Sequence edits in a minibinder against a MoaD-related protein

The target was the molybdopterin cofactor biosynthesis MoaD-related C-terminal domain-containing protein from Chloroflexota.

Target sequence: MDADRTSVRLSLRGIGAWLVTAYLTELGGQEMEPGLVVGDGWQARVAAGEPVNIGAIRLGVTGVEFSGPAAAIAAARAAFEKKALRAGG

Starting minibinder sequence: SEEREELLEVWAILQTHADGVIEIYRRDKRRFRRSPSRRALRERREMKDTLEEIYETMKKIRDVMKAEGLLEDQYLRKQKFFLDQMEKVIKEI

Co-folded model of the target and the binder:
């Protein structure tokens, strides 16, 4: 029940905070304040990271830090990555 | 080349995100048209702005790859096809 809390940080290239927040909301999260989404057993802090240059292209980066019990974070991260990293086809 | 591979990686990332925005739009577009609350109008605007931003970046990638001869014509045509589909959705939003 009261498992040790932990955090996992992700850096996502090419996706803005709006879409990240939209995905987190689809997972059952609720944006409590700008950049903070809280779900069942987890929270996610969404913030801009340092942009990267890939050749002539400047690409934005969004950071997502999941916090909570390890099992809840693992589940939320897996579901989030399925949405955010799903290849189009 | 390293530049070619990097640009194609970015293209794939952006295409995945564009597909995500399009999916959200198509699933939820009734909400944006039938009862356009202030919140719904802001969400629609955010969605359109996001897709436009992705479109412009992908167009720059294609322009660079074309100008530098980094991609064969058949793949440049596939990129154009996707950009045209994005533009169509952007105009709908």
């Amino acid at each position: 029940m009261d498992a040790d809390r932990t955090s996992v940080r992700l850096s996502l290239r090419g996706i803005g905070a709006w879409l990240v927040t939209a995905y987190l909301t689809e997972l059952g999260g609720q944006e409590m304040e700008p950049g903070l989404v809280v779900g069942d057993g987890w929270q996610a802090r969404v913030a801009a990271g340092e942009p990267v240059n890939i050749g002539a292209i400047r690409l934005g980066v969004t950071g997502v830090e999941f916090s909570g019990p390890a099992a809840a974070i693992a589940a939320a991260r897996a579901a989030f990555e399925k949405k955010a990293l799903r290849a189009g086809g | 080349s390293e530049e070619r591979e990097e640009l194609l990686e970015v293209w794939a990332i952006l295409q995945t995100h564009a597909d995500g925005v399009i999916e959200i739009y198509r699933r939820d577009k009734r909400r944006f048209r039938r009862s356009p609350s202030r919140r719904a109008l802001r969400e629609r605007r955010e969605m359109k702005d996001t897709l436009e931003e992705i479109y412009e970046t992908m167009k720059k990638i294609r322009d660079v790859m074309k100008a530098e001869g980094l991609l064969e014509d058949q793949y440049l045509r596939k990129q154009k096809f996707f950009l045209d589909q994005m533009e169509k959705v952007i105009k709908e939003i």

Every structure and effect described here came from computational prediction, and none was measured.

1. Engineered into the starting design, I24M tightened predicted binding. On the binder's first helix, I24 had only grazed the target's helical residues L19, A22, Y23 and E26, whereas methionine settled against L19, A22 and Y23. Its longer, unbranched side chain probably reached a hydrophobic surface that isoleucine could not cover. Binder H17 also traded a contact with target G14 for one with A84. The edit was kept.

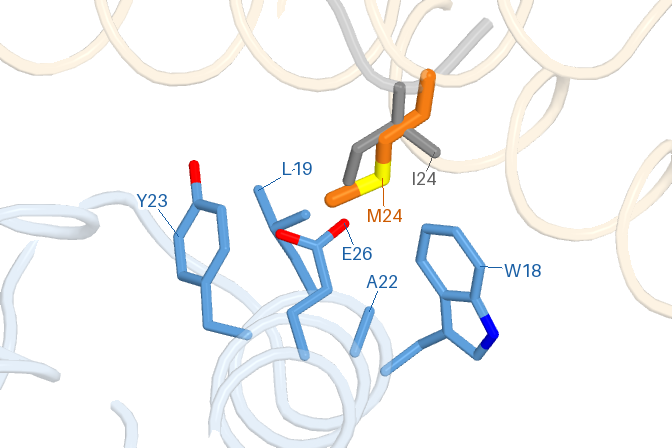
I24M beside target W18, L19, A22, Y23 and E26, with the old side chain in gray, the new one in orange and target residues in blue. Each close-up shows one of several predicted models, with close polar atoms joined by dashes; the discussion ignores those that don't recur across predictions.

2. For the K60A variant, predicted affinity held steady against the best design so far. Lysine and alanine at this second-helix position both just brushed I57 in a target loop, so the long, charged side chain appeared to add little. Elsewhere, binder E6 gained a salt bridge to target R13 and binder V10 lost its contact with target I54. The edit was not kept.

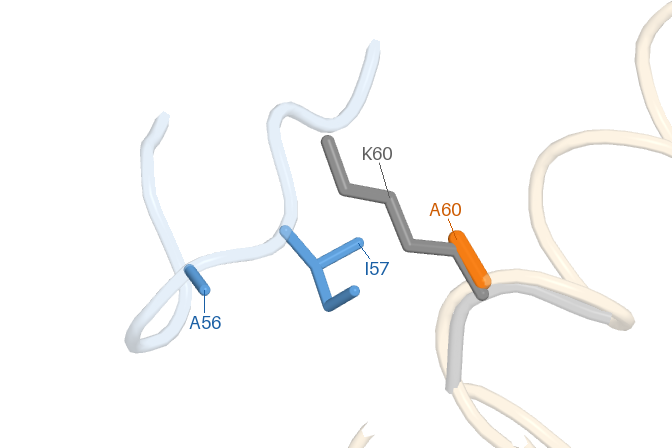
K60A beside target A56 and I57.

3. The computed verdict on M47A was an impaired binder. This second-helix residue lay against target W18 before and after, but alanine offers a broad indole ring much less surface, which may explain the loss. Binder M24 and T50 picked up contacts with W18, and M24 gave up target Y23, a rearrangement that evidently did not compensate. M47 stayed.

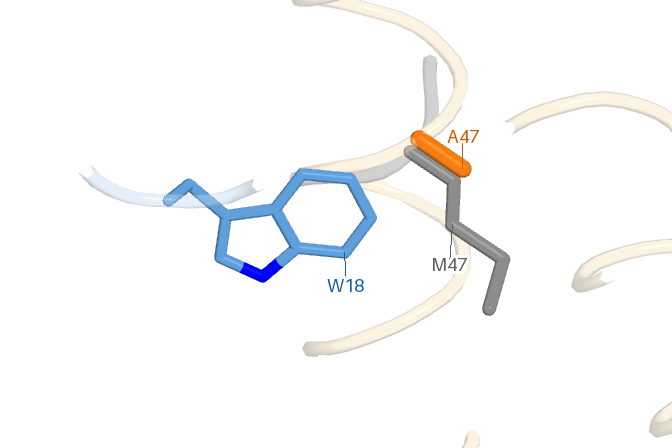
M47A beside target W18.

4. Carrying G20D, the binder formed a stronger predicted interaction than the best design so far. Glycine on the first helix had hardly reached target Y23. Aspartate rested against that tyrosine, hydrogen-bonded to it and made a salt bridge with R86 in the target's C-terminal loop. A short carboxylate seemed well suited to a spot offering both a hydroxyl and a positive charge. Binder H17 also gained contact with Y23, the salt bridge to target R13 passed from binder E9 to E6, and binder V10 and L14 lost their packing against target I54 and L59, respectively. G20D was carried forward with I24M.

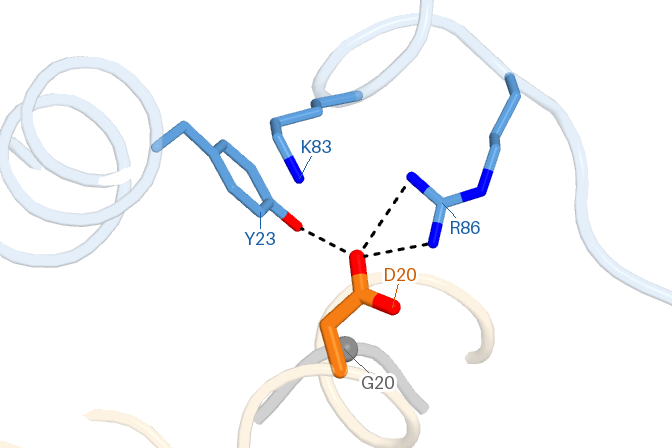
G20D beside target Y23, K83 and R86.

5. The E9A form of the binder was predicted to grip the target just as tightly. With binder E6 now paired to target R13, neither glutamate nor alanine at this first-helix position had a lasting target contact, so there was probably little to lose. The edit was set aside.

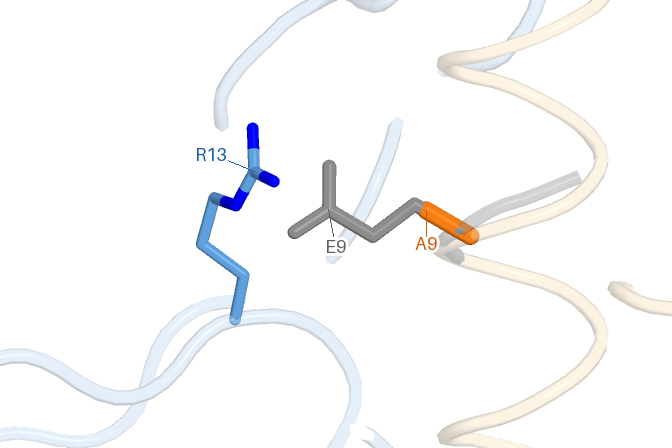
E9A beside target R13.

6. Together, E3L and E46A seemed to do nothing to predicted binding. Near the start of the first helix, E3 had skimmed target G55, while leucine made a hydrophobic contact with target I54. On the second helix, alanine still met target W18 as glutamate had. Either both edits mattered little or their effects cancelled, and neither was kept.

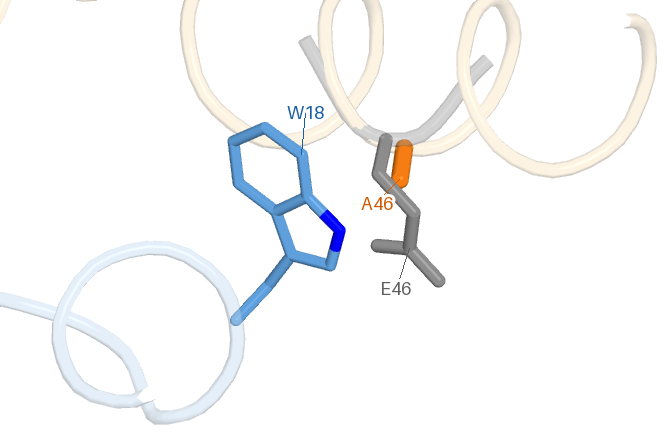
E46A beside target W18.

7. Introduced into the best design so far, L7R preserved predicted binding. The first-helix leucine had sat at the fringe of target I54 and I57, and arginine made similarly faint contact with those residues and G55. This stretch of target loop has no acidic side chain to reward a positive charge. A new contact between binder K60 and target A56 brought no net gain, and L7 stayed.

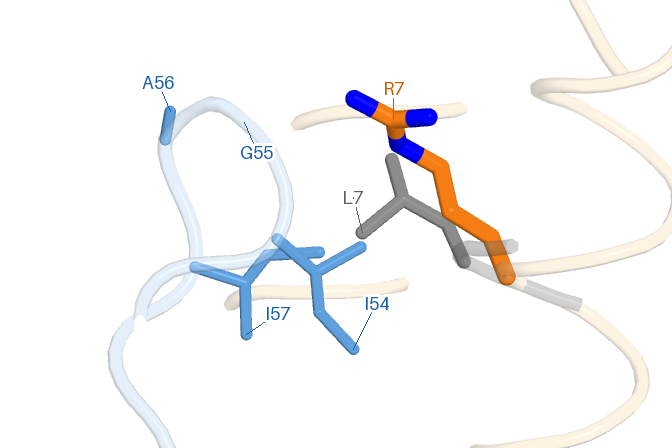
L7R beside target I54, G55, A56 and I57.

8. For the E6Q variant, computed affinity was essentially unchanged. Glutamine kept this first-helix position against target I54 but, being neutral, lost the salt bridge to target R13. Binder E9 took over that bridge, and binder I13 gained contact with target G88. The two glutamates, about a helical turn apart, appeared able to stand in for each other. The edit was dropped.

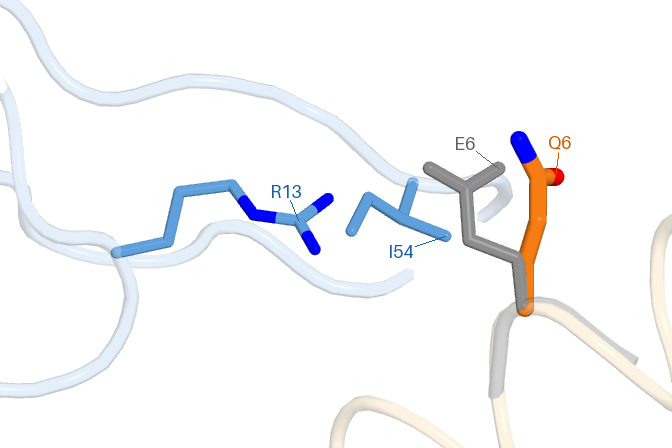
E6Q beside target R13 and I54.

9. The verdict on T16W was an equivalent binder in the prediction. Threonine on the first helix already leaned on target R86, and tryptophan did the same, while binder T50 gained contact with target L19. An indole can stack favorably on arginine, but here the larger side chain found no additional partner and gave no clear benefit. T16 was retained.

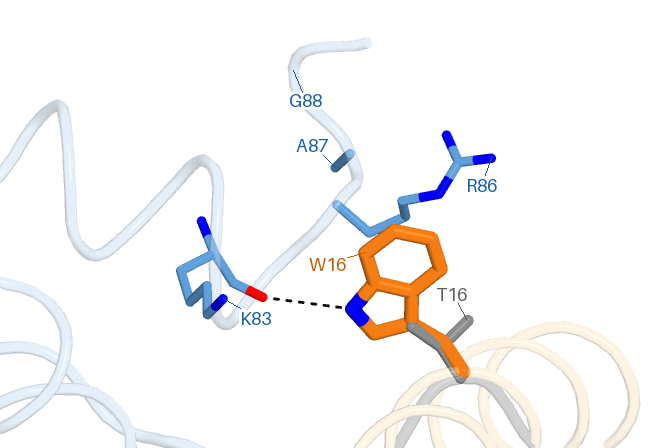
T16W beside target K83, R86, A87 and G88.

10. Carrying M24I and E46N, the binder formed a weaker predicted interaction than the best design so far. M24 had nestled against target L19 and Y23, whereas the restored isoleucine only skirted W18, L19, A22 and E26. Asparagine at binder position 46 kept the contact with W18. The salt bridge from binder E6 to target R13 and the contact from binder H17 to target A84 disappeared, although binder V10, L14 and V21 gained packing. Variant 1 made the return to isoleucine the likelier cause, but E46N was not tested alone. Both edits were discarded.

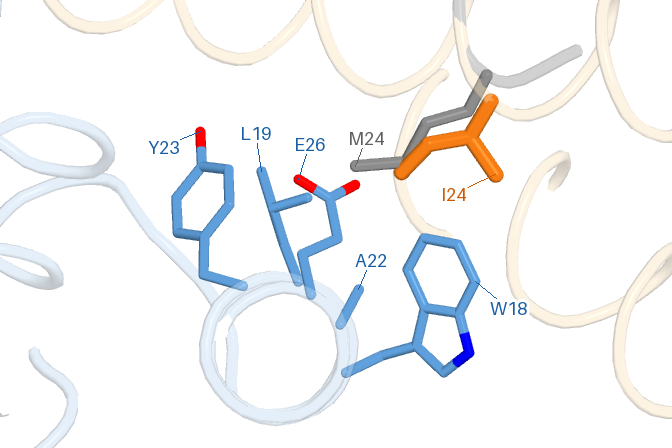
M24I beside target W18, L19, A22, Y23 and E26.

11. The form of the binder with I13S and I54F was predicted to grip the target more tightly. On the first helix, I13 had only grazed target R13, and with serine there the binder's backbone hydrogen-bonded to the backbone of target A87. The serine hydroxyl was not part of that bond, so the smaller side chain may simply have let the target's tail approach. On the second helix, the binder's own I54 had lacked a stable target contact, while phenylalanine reached target I15 and L19, plausibly filling hydrophobic space. Binder L7 also gained contact with target I57. The gain could not be assigned to either edit alone, and both were carried forward.

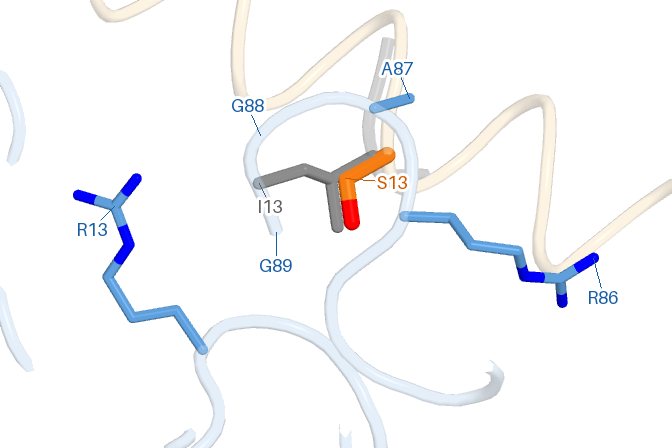
I13S beside target R13, R86, A87, G88 and G89.

12. The pairing of E9I and M24L seemed to make no difference to modelled binding. Binder position 9 stayed peripheral, brushing target R13, A87 and G88 as glutamate and R13 and G89 as isoleucine. Leucine at binder position 24 lost methionine's packing against target L19 and only skimmed W18, and the backbone bond from binder S13 to target A87 vanished. The contacts did not explain why these losses were tolerated, though binder F54 now also covered L19. Neither edit was kept.

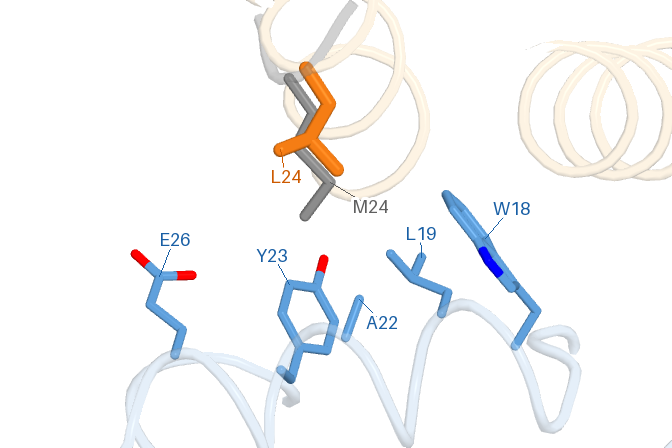
M24L beside target W18, L19, A22, Y23 and E26.

13. Built into the best design so far, E46I left predicted binding where it was. Isoleucine lay against target W18 just as glutamate had, suggesting that a more hydrophobic side chain here offered little extra. Binder L7 lost its contact with target I57, and binder S13 again lost its bond to target A87, without evident cost. The edit was not adopted.

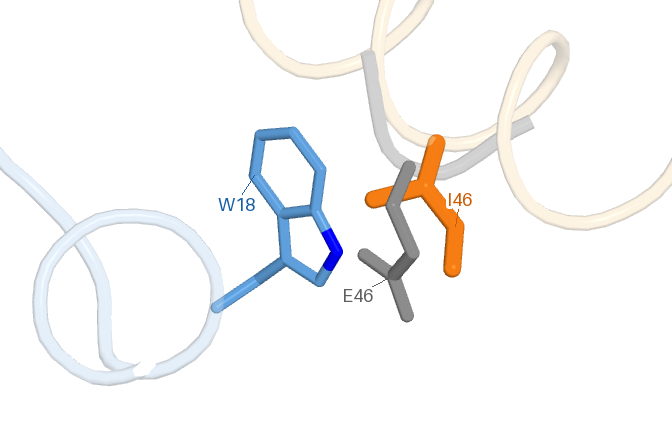
E46I beside target W18.

14. For the variant with E9R and M47Q, expected affinity held steady. Arginine at binder position 9 remained at the margin, just reaching target A87. Glutamine at binder position 47 kept the contact with target W18, which binder T50 joined, while the S13 backbone bond was lost once more. Glutamine is polar but close to methionine in length, so the contrast with M47A suggested that reach mattered more here than strict hydrophobicity. The accompanying E9R made that reading tentative. Neither edit was retained.

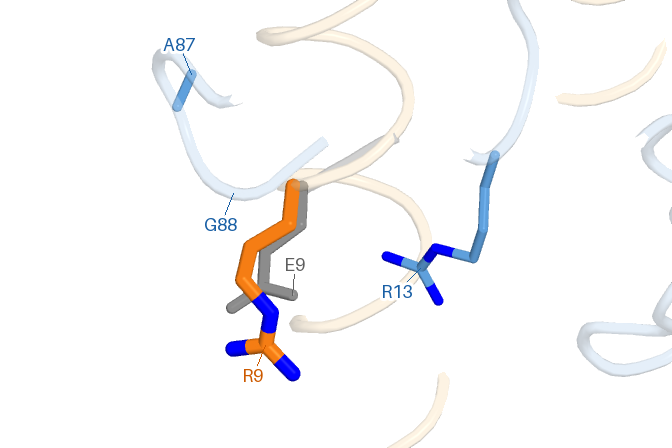
E9R beside target R13, A87 and G88.

15. On its own, E3L gave a binder predicted to be equivalent. As in variant 6, leucine exchanged a glancing contact with target G55 for packing against target I54, but this time binder L7 lost its hold on target I57. One hydrophobic contact with the loop may simply have replaced another. E3 stayed.

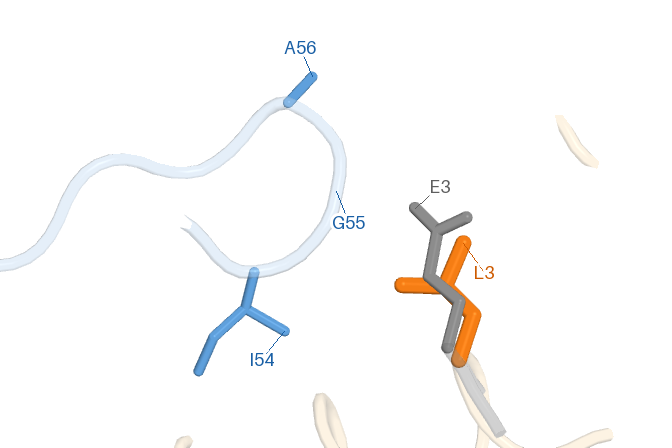
E3L beside target I54, G55 and A56.

16. Carrying E6A and E46G, the binder formed a predicted interaction that matched the best design so far. Alanine lost the salt bridge to target R13 and most of the contact with target I54, but binder E9 and V10, respectively, stepped in, which probably cushioned the change. Glycine at binder position 46 scarcely reached target W18, suggesting that this side chain was dispensable. Neither edit was kept.

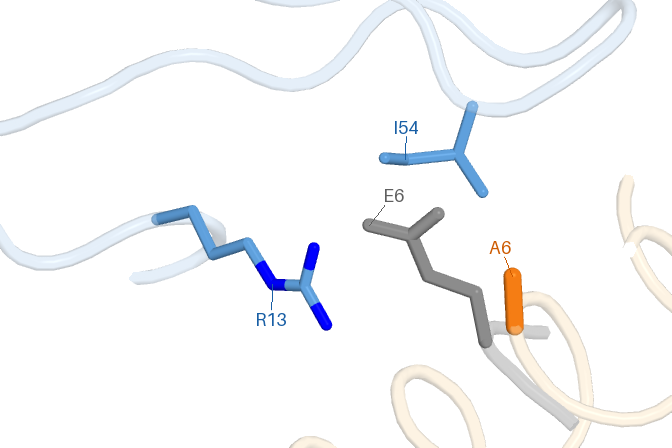
E6A beside target R13 and I54.

The best design overall was variant 11, which carried I13S, G20D, I24M and I54F. It was predicted to bind far better than the starting design, and its interface was modelled with confidence.

Final sequence: SEEREELLEVWASLQTHADDVIEMYRRDKRRFRRSPSRRALRERREMKDTLEEFYETMKKIRDVMKAEGLLEDQYLRKQKFFLDQMEKVIKEI

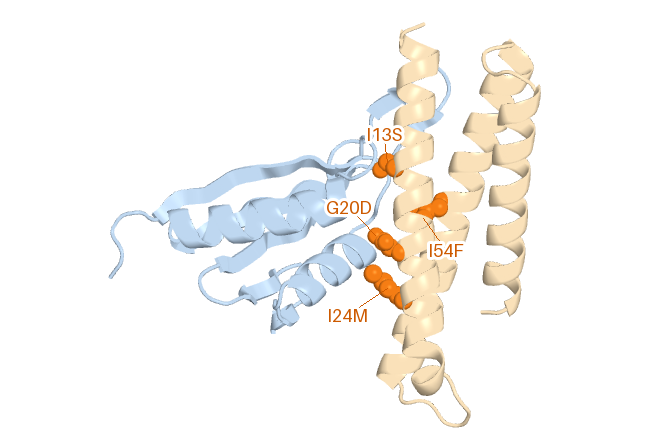
The final complex, with the target in pale blue, the binder in pale orange and the side chains that differ from the start as orange spheres.

The predictions favored a binder that covered the target's hydrophobic patch around I15 and L19 and supplied polar partners for Y23 and R86. The clearest single gains came from methionine at binder position 24, against L19, and aspartate at position 20, engaging both Y23 and R86. Phenylalanine at binder position 54 and serine at 13 were favored as a pair, although the S13 backbone bond was repeatedly lost without penalty. Binder H17 was never edited, but it sat centrally in the final model, touching target I15 and L19 and hydrogen-bonding to Y23 and the backbone of A84.

Against target W18, the predictions favored a long side chain at binder position 47, either methionine or apparently glutamine, while position 46 was permissive. A glutamate at either binder position 6 or 9 could pair with target R13. The choices to avoid were alanine at binder position 47, isoleucine at 24 and glycine at 20. Extra bulk at position 16 and edits at positions 3, 7 and 60, facing the target loop from I54 to I57, brought no predicted gain.